# A nanobody against a helical WXG100 protein

A lone tryptophan marked the site, lying in a loop between helices that carried alanines and isoleucines among charged and polar side chains. It belonged to the target, a WXG100 family type VII secretion protein from Chloroflexus, or possibly one domain of it.

Target sequence: MSGPHDVYWDWGAANDAIGALRRLAGELDSAANCRARATTELLGSWEGPRQQEWIARYATIQAASIRLRERCLQVANAIAQASDRARAEQDRINRMRAEQERLAQQQH

Starting nanobody: EVQLVESGGGLVQAGGSLRLSCAASGFTVDIYFDYWYRQAPGKQRVVVASIDSNGTTAYSNSVKGRFTISRDNAKNTVYLQMNSLKPEDTAVYYCARKVEEDGKWVLHWGQGTQVTVSS

A model of the two together, with the target as the first chain:
């Protein structure tokens, strides 16, 4: 590292990505709830060999939705942690610059 | 080995309430779907309520507003609170859990518990 300089981190893009991922996680949860209600309502009055195929297909879709929602939240949290680290480093750089300016003024 | 054990069935007057329990043991997966089914005399077994591992609940139209499915994760137990019972609710009630085993979704069943609603 060639010395103190500003952290290269796009806080705007990071915040936007976190928000989009958390919003998508909410949409996945809402869609899964709708599917659960519709499927249970449909199957509550009907049985047959095709019912078991439908239930298996439904379980696959719900499991995939649950896993995708979890991944979205994991990525959002990882970005949030990276932003926190970038902010802490920028704060350190800012403090070092303030001390260097103080010392330079004392030479005058 | 996996097990599902129902309890709480019995005879109750119309308008009454019962709480069924289903104790689950031996399951090691983190994604699963729990159901209460019922089978009335001379009829096929049908779903009445569902709850998944994330807590999402759903109900058939015949029981909405009267039955509530819930889960106590600490006890590995699924419940069915049945209120405003009608003679039409008379059935054997089964607890079931669907899990993925070797790339296939497998439905595991409990033994069933009889619910009889007298008019």
């Amino acid at each position: 590292m060639s010395g103190p300089h500003d952290v290269y981190w796009d806080w705007g893009a990071a915040n936007d990505a976190i928000g989009a991922l958390r919003r998508l996680a909410g949409e996945l949860d809402s869609a899964a709830n709708c599917r659960a209600r519709a499927t249970t309502e449909l199957l509550g009055s009907w049985e047959g060999p095709r019912q078991q195929e439908w239930i298996a297909r439904y379980a696959t879709i719900q499991a995939a939705s649950i896993r995708l929602r979890e991944r979205c939240l994991q990525v959002a949290n990882a970005i949030a942690q990276a932003s926190d680290r970038a902010r802490a480093e920028q704060d350190r750089i800012n403090r070092m610059r303030a001390e260097q300016e103080r010392l330079a003024q004392q030479q005058h | 080995e996996v097990q599902l054990v129902e309890s709480g069935g019995g005879l109750v007057q119309a308008g009454g309430s019962l709480r069924l329990s289903c104790a689950a043991s031996g399951f090691t997966v983190d994604i699963y779907f729990d159901y209460w089914y019922r089978q009335a005399p001379g009829k096929q077994r049908v779903v009445v309520a569902s709850i998944d591992s994330n807590g999402t609940t759903a109900y058939s139209n015949s029981v909405k507003g009267r039955f509530t499915i819930s889960r106590d994760n600490a006890k590995n137990t699924v419940y069915l609170q049945m209120n405003s019972l009608k003679p039409e609710d008379t059935a054997v009630y089964y607890c079931a859990r669907k899990v993925e085993e070797d790339g296939k979704w497998v439905l595991h069943w409990g033994q069933g518990t009889q619910v009889t609603v007298s008019s």

Every structure here, like every gain, loss or tie, was estimated by computation rather than measured. Residues are numbered sequentially along each chain, not by an antibody scheme.

In the starting binder, I31 and F33 of CDR1 and W105 of CDR3 covered the target helix from A59 to R67. CDR2 reached target N33, R37, T40 and I66, while binder K64 and E100 formed salt bridges with target E41 and R67, respectively. Each mutant was built on and compared with the baseline, the best design up to that point.

## 1. I31W

The I31W mutant was far inferior by the score. In CDR1, isoleucine had nestled against target A63, I66 and R67, whereas with tryptophan no reliable complex emerged. The indole was probably too bulky for that patch, and the starting design remained the baseline.

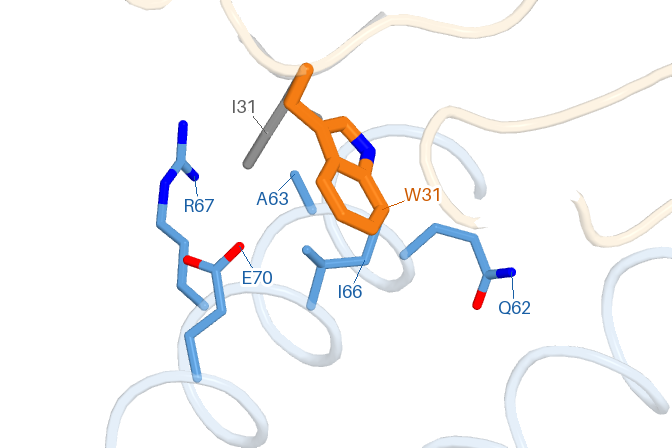
I31W is laid onto the earlier pose near target A63, I66 and R67, with the old side chain gray, the new one orange and target residues blue. These views use one predicted model apiece and draw its polar contacts as dashes; the text follows the consensus of the predictions, so the two can differ.

## 2. Y59Q

Y59Q, in CDR2, left predicted binding essentially unchanged. Tyrosine and glutamine alike only grazed target T40 and E41, suggesting that the ring contributed little to recognition. Tyrosine was retained.

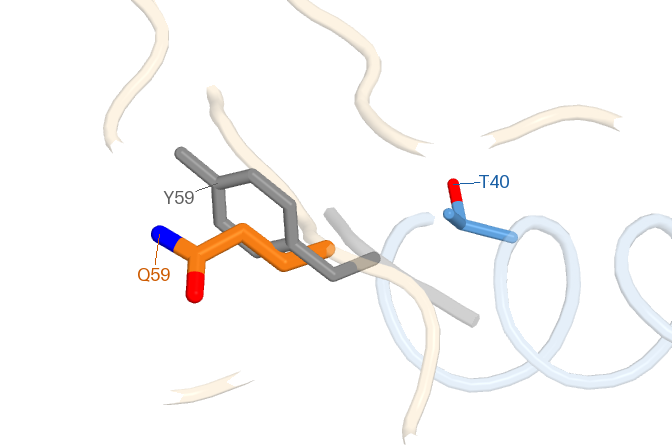
Y59Q is shown beside target T40.

## 3. W105F

W105F was predicted to diminish binding sharply. The CDR3 tryptophan had lain across target A59, T60 and A63 and hydrogen-bonded to T60. Phenylalanine offers less surface and no side-chain donor, and either loss might explain why the mutant could not be placed with confidence.

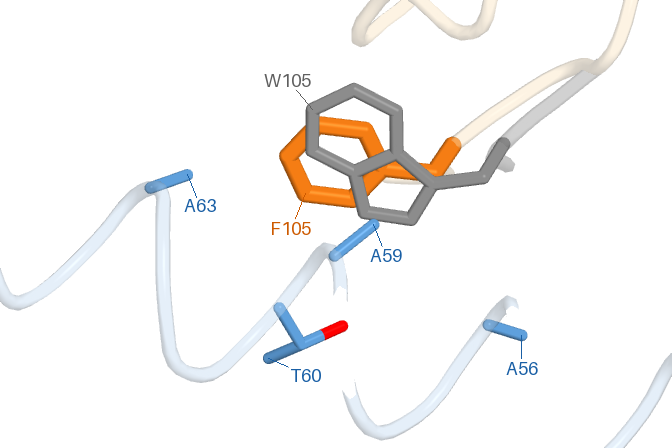
W105F is shown with target A56, A59, T60 and A63.

## 4. F33V, N54M and Y59N

Combining F33V, N54M and Y59N gave a mutant far inferior by the score. Binder F33 had rested on target A59 and Q62, and binder N54 on target I66, while position 59 was peripheral. No dependable pose remained. Loss of the ring at 33 was a plausible cause, but the three effects could not be separated.

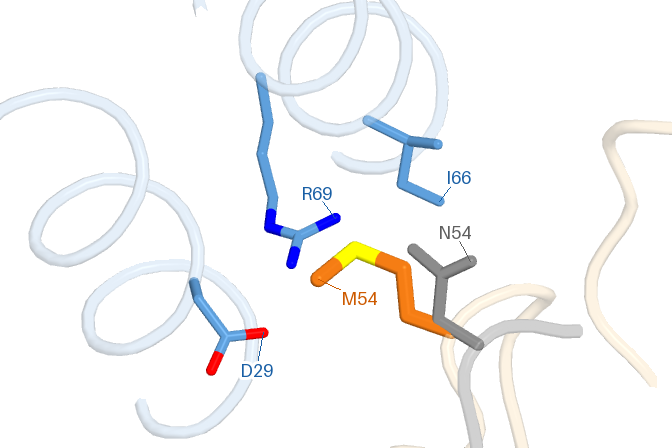
N54M appears with target D29, I66 and R69.

## 5. N54G, T57I and A58G

Together, the CDR2 changes N54G, T57I and A58G were predicted to boost binding, and all three entered the baseline. Position 54 loosened its contact with target I66, and position 58 gave up its packing against target R37 and T40. The new isoleucine merely brushed target N33, A36 and R37. Nearby, binder T56 traded a hydrogen bond to target N33 for packing against A36.

The contacts alone did not explain the gain. Glycine, lacking a side chain, may have let the loop settle more comfortably against the helix, though no single change could be credited.

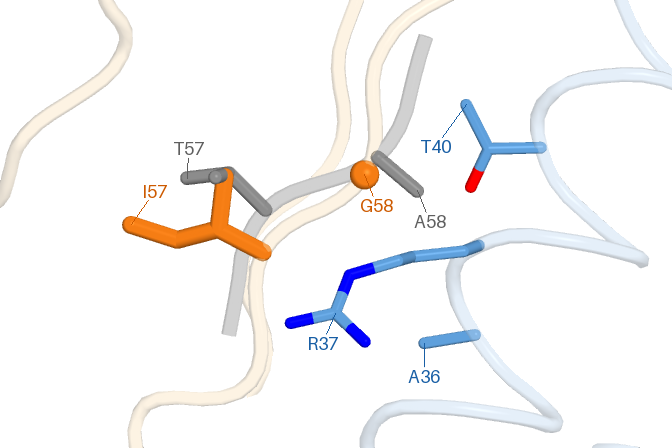
A58G and T57I are shown facing target A36, R37 and T40.

## 6. V106K

By the score, V106K was level with the new baseline. Neither valine nor lysine made lasting contact with the target from this CDR3 position, which probably explained why a new charge mattered so little. The change was not kept.

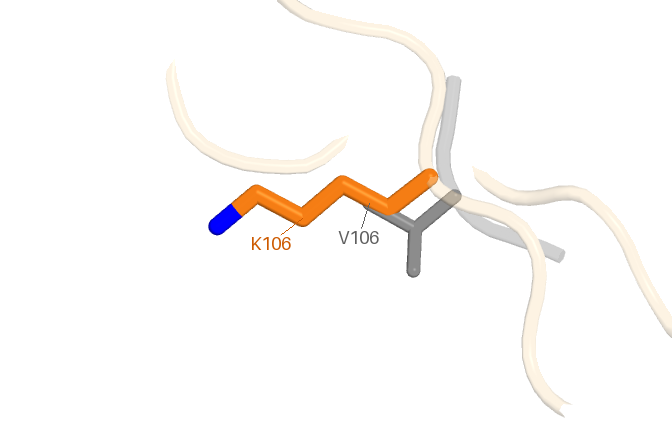
V106K is shown with no target residue close enough to draw.

## 7. I31L, I57R and W105Y

The mutant bearing I31L, I57R and W105Y was predicted to bind much more weakly. It had no convincing pose, whereas in the baseline I31 met target A63, I66 and R67, and W105 spanned target A56, A59, T60 and A63. Given W105F, losing the indole may have sufficed. Reshaping residue 31 or placing arginine near target R37 could also have contributed.

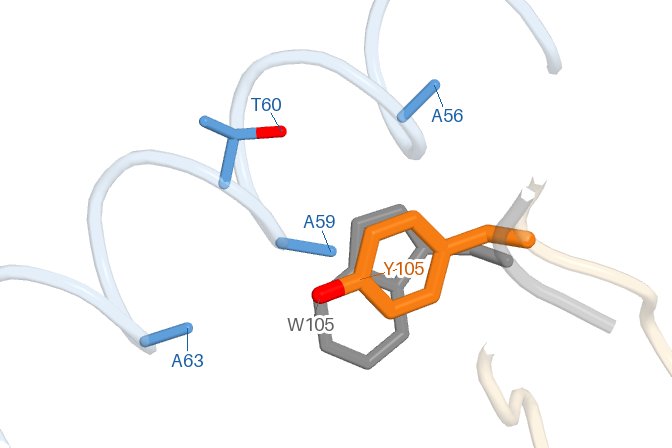
W105Y is drawn against target A56, A59, T60 and A63.

## 8. Y35M, G54L and G58A

Y35M, G54L and G58A jointly proved far inferior by the score. The original residues had touched the target only lightly: binder Y35 at target Y58, binder G54 at I66, and binder G58 at A36 and T40. The mutant's placement was uncertain, so crowding at the former glycines remained a conjecture, as did a role for the lost tyrosine.

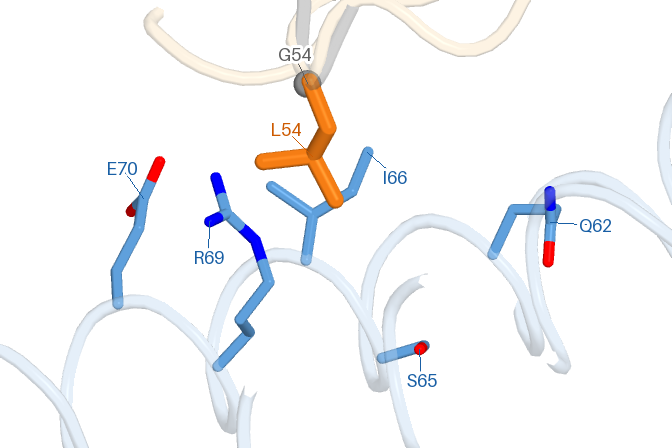
G54L is laid onto the earlier pose near target Q62, I66 and R69.

## 9. W105F

Made on the baseline with the revised CDR2, W105F was again predicted to diminish binding greatly. Tryptophan had covered target A56, A59, T60 and A63 while keeping its hydrogen bond to T60, and phenylalanine once more yielded no credible complex. The dependence on the indole apparently persisted.

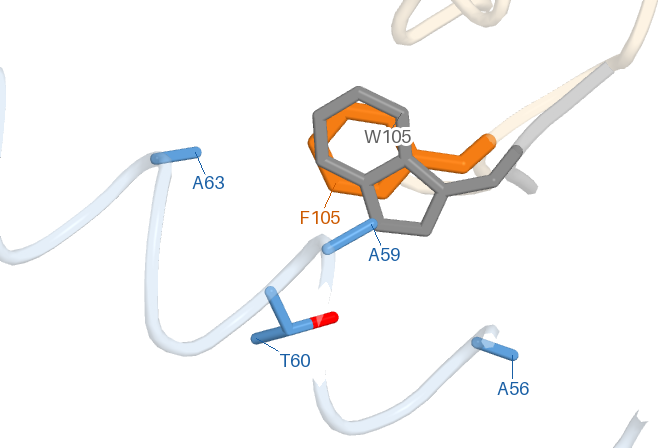
W105F appears beside target A56, A59, T60 and A63.

## 10. G58Q

The single change G58Q made the design far inferior by the score. Glycine had sat just within reach of target A36 and T40, and with glutamine the binding mode became uncertain. The sparse contacts of glycine may therefore have reflected a close approach with little room for a side chain.

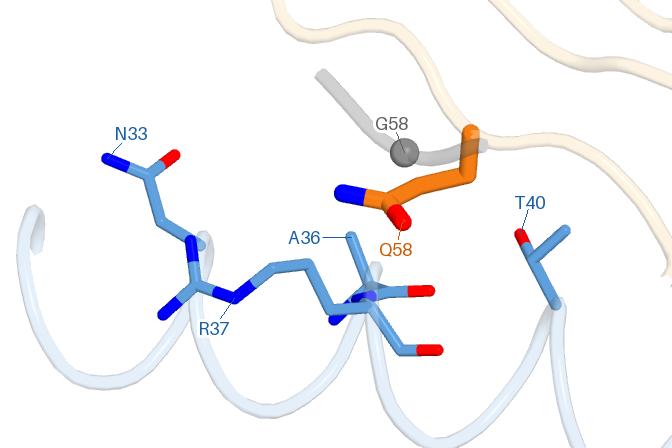
G58Q is shown with target N33, A36, R37 and T40.

## 11. F33W, Y35I and I57M

A steep fall in predicted binding followed F33W, Y35I and I57M. Of the residues replaced, only F33 had packed firmly, against target A59 and Q62. Its enlargement may have overfilled that space, but with three changes and no trustworthy pose the cause stayed unresolved.

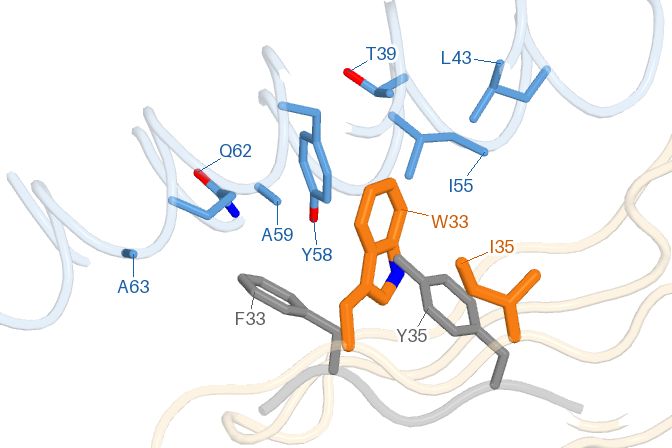
F33W and Y35I are drawn among target L43, I55, Y58, A59 and Q62.

## 12. K98L

K98L was superior by the score and became the baseline. At this CDR3 position, both lysine and leucine leaned on target I55. The partner was the same, so the gain probably came from chemistry: leucine offered isoleucine a branched hydrocarbon surface without bringing along a charge that needed solvation.

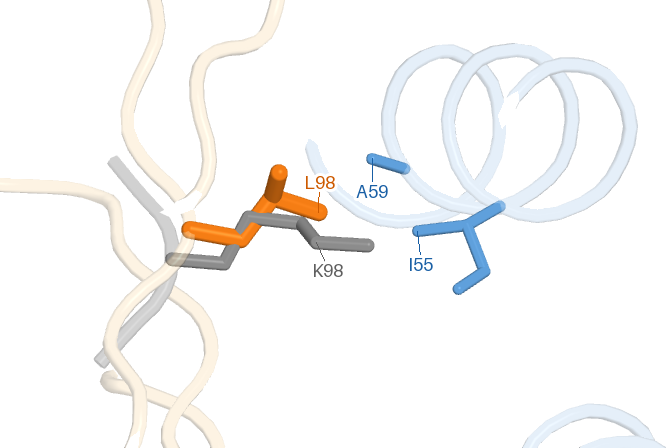
K98L is shown beside target I55 and A59.

## 13. T56S

T56S, which removed one methyl group from CDR2, was predicted to boost binding and was carried forward. Threonine had pressed against target N33 and A36. Serine stayed against N33 and hydrogen-bonded to both its side chain and its backbone.

Elsewhere, binder F33 gained contact with target Y58, binder D52 formed a hydrogen bond to target Q62, and binder E100 recovered its salt bridge with target R67. Framework V46 lost its packing against target G44. The smaller residue seemed to let the wider interface reseat.

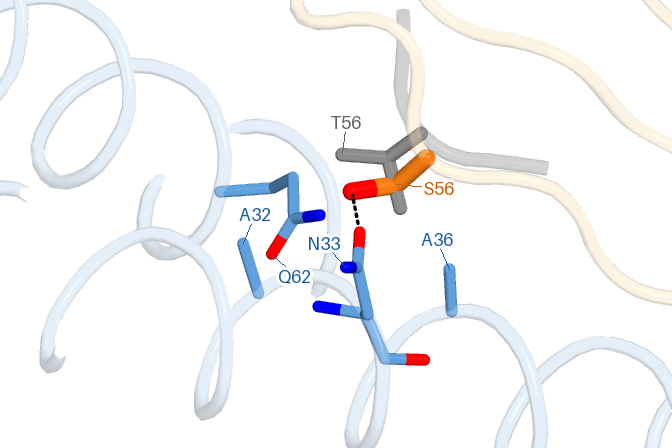
T56S appears with target A32, N33, A36 and Q62.

## 14. I31Y, S50N and D52S

With I31Y, S50N and D52S, the design was inferior by the score. Tyrosine kept target I66 and R67 and gained packing and a hydrogen bond at E70, but left A63. The changes at 50 and 52 removed hydrogen bonds to target T40 and Q62, and binder F33 withdrew from target Y58 and A63. The new bond apparently did not repay these losses.

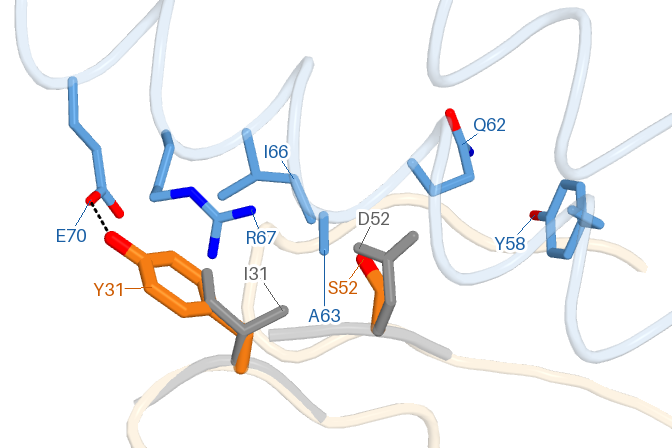
I31Y and D52S are shown with target Q62, A63, I66, R67 and E70.

## 15. G54R, G58L and L107I

G54R, G58L and L107I were together predicted to diminish binding severely. Arginine formed a salt bridge with target D29, hydrogen-bonded to N33 and lay against I66. Leucine at 58 met target A36, R37 and T40, while residue 107 still only skimmed target Q52.

Despite these additions, binder F33 lost its packing with target Y58 and A63, as did binder S50 with target T40. Bulk in CDR2 may have wedged the surfaces apart.

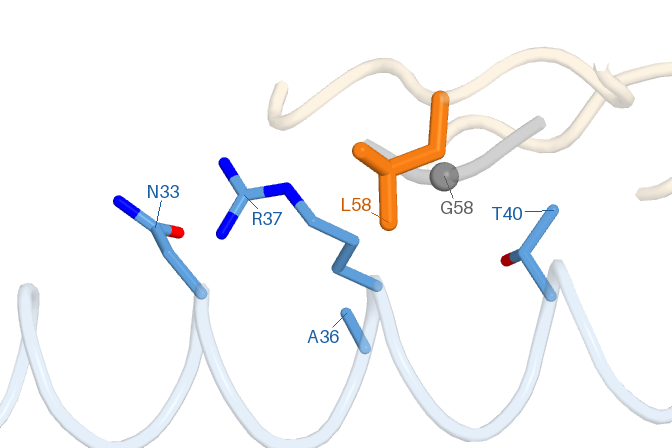
G58L is drawn against target N33, A36, R37 and T40.

## 16. G58M

On its own, G58M was far inferior by the score. Methionine made contact with target A36 and R37, but binder F33 no longer packed against target A63, nor binder S50 against T40, and the bond from binder D52 to target Q62 disappeared. As with glutamine, a long side chain here seemed incompatible with close seating.

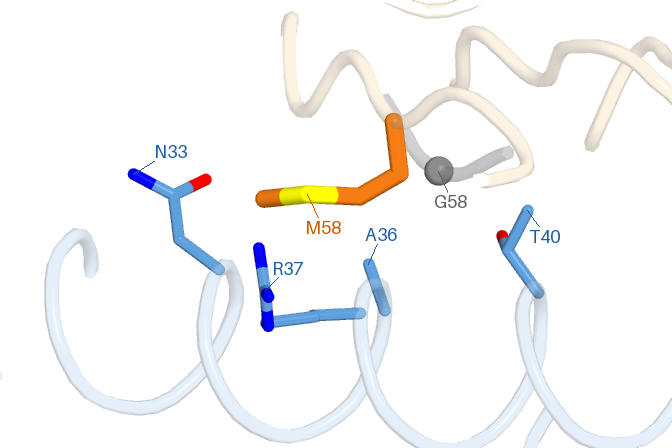
G58M is shown facing target N33, A36, R37 and T40.

## 17. I31Q, S56L and L98Y

Predicted binding was greatly diminished by I31Q, S56L and L98Y in combination. Glutamine hydrogen-bonded to target R67 and the backbone of A63 but left I66. Tyrosine retained target I55 and bonded to the backbone of Q52. Leucine lay against target A32 and N33 without the hydrogen bonds of serine.

Binder F33, D52 and W105 also lost interactions with target A63, Q62 and T60, respectively. The losses were too dispersed to assign to one change.

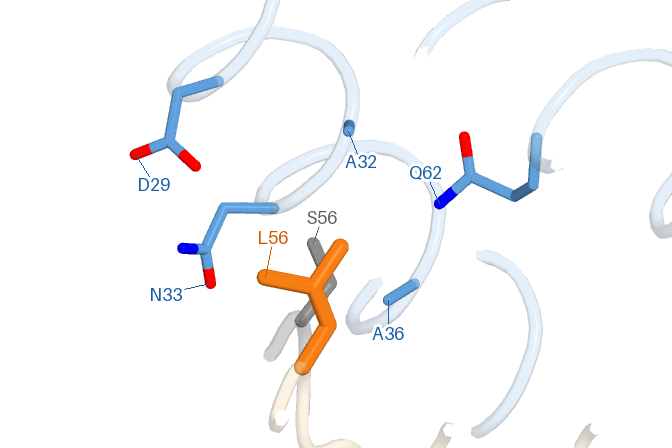
S56L appears among target D29, A32, N33 and A36.

## 18. F33M

F33M made no appreciable difference by the score, and phenylalanine stayed. Methionine preserved the packing against target A59, Q62 and A63, though not Y58. A sizeable, flexible hydrophobic chain could apparently stand in for the ring.

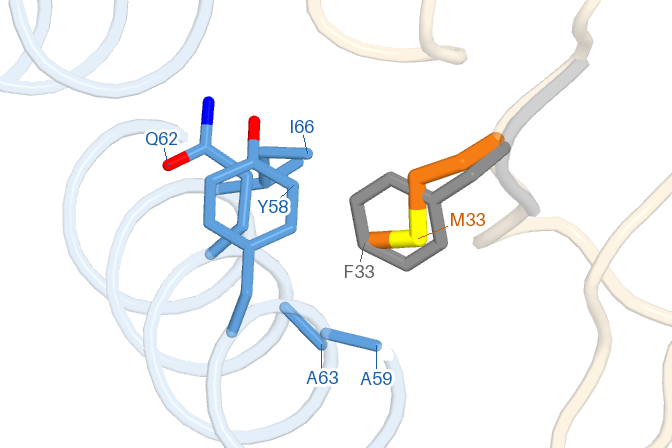
F33M is shown with target Y58, A59, Q62 and A63.

## 19. L107F

L107F was neutral for predicted binding and was not adopted. The CDR3 leucine had scarcely reached target Q52, whereas phenylalanine rested on Q52 and I55, and framework V47 gained contact with target T40. The contacts did not reveal why the added packing brought no benefit.

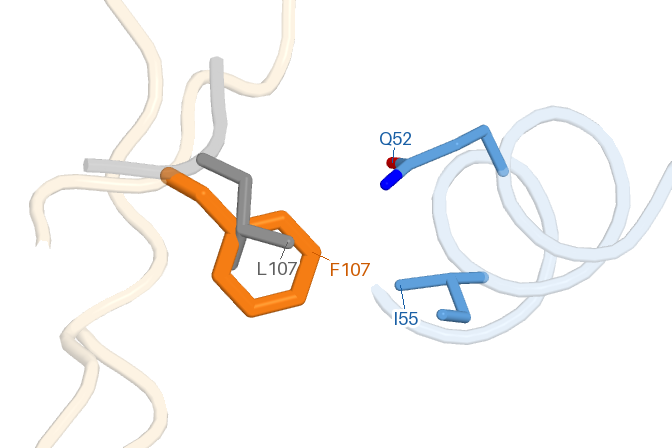
L107F is drawn beside target Q52 and I55.

## The resulting design

The best design was mutant 13, which carried N54G, T56S, T57I, A58G and K98L. It was far superior to the start by the score, and its interface was modelled with confidence.

Final sequence: EVQLVESGGGLVQAGGSLRLSCAASGFTVDIYFDYWYRQAPGKQRVVVASIDSGGSIGYSNSVKGRFTISRDNAKNTVYLQMNSLKPEDTAVYYCARLVEEDGKWVLHWGQGTQVTVSS

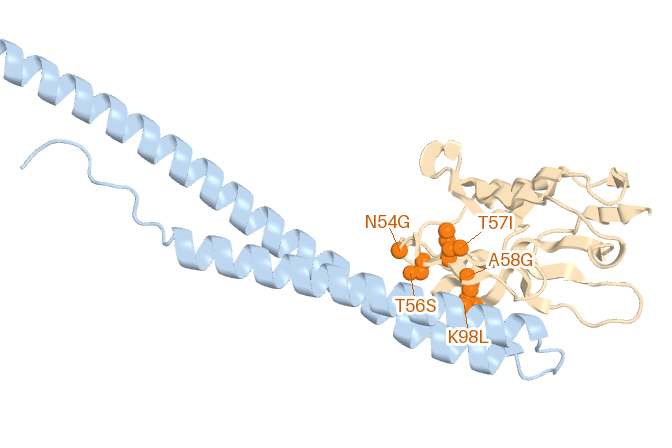
The whole final complex is shown with the target pale blue, the binder pale orange and side chains that differ from the start as orange spheres.

## What the target favored

Along the target helix from I55 to R67, the predictions favored well-fitted hydrophobic side chains. On the binder these were tryptophan at 105 over the alanines and T60, isoleucine at 31, phenylalanine or methionine at 33, and leucine at 98 against I55.

In CDR2 they favored small residues: S56 bonded to target N33, S50 to T40 and D52 to Q62, with glycine at 58. Binder G54 and I57 were supported only as part of a group. Polar links completed the modelled interface, from binder Y37, K64 and E100 to target Q51, E41 and R67.

The predictions argued against replacing the indole at 105, putting tryptophan at 31, or adding a long side chain at 58. Larger residues often made new contacts, even a salt bridge, yet the mutants fared worse when established packing and hydrogen bonds were lost in exchange.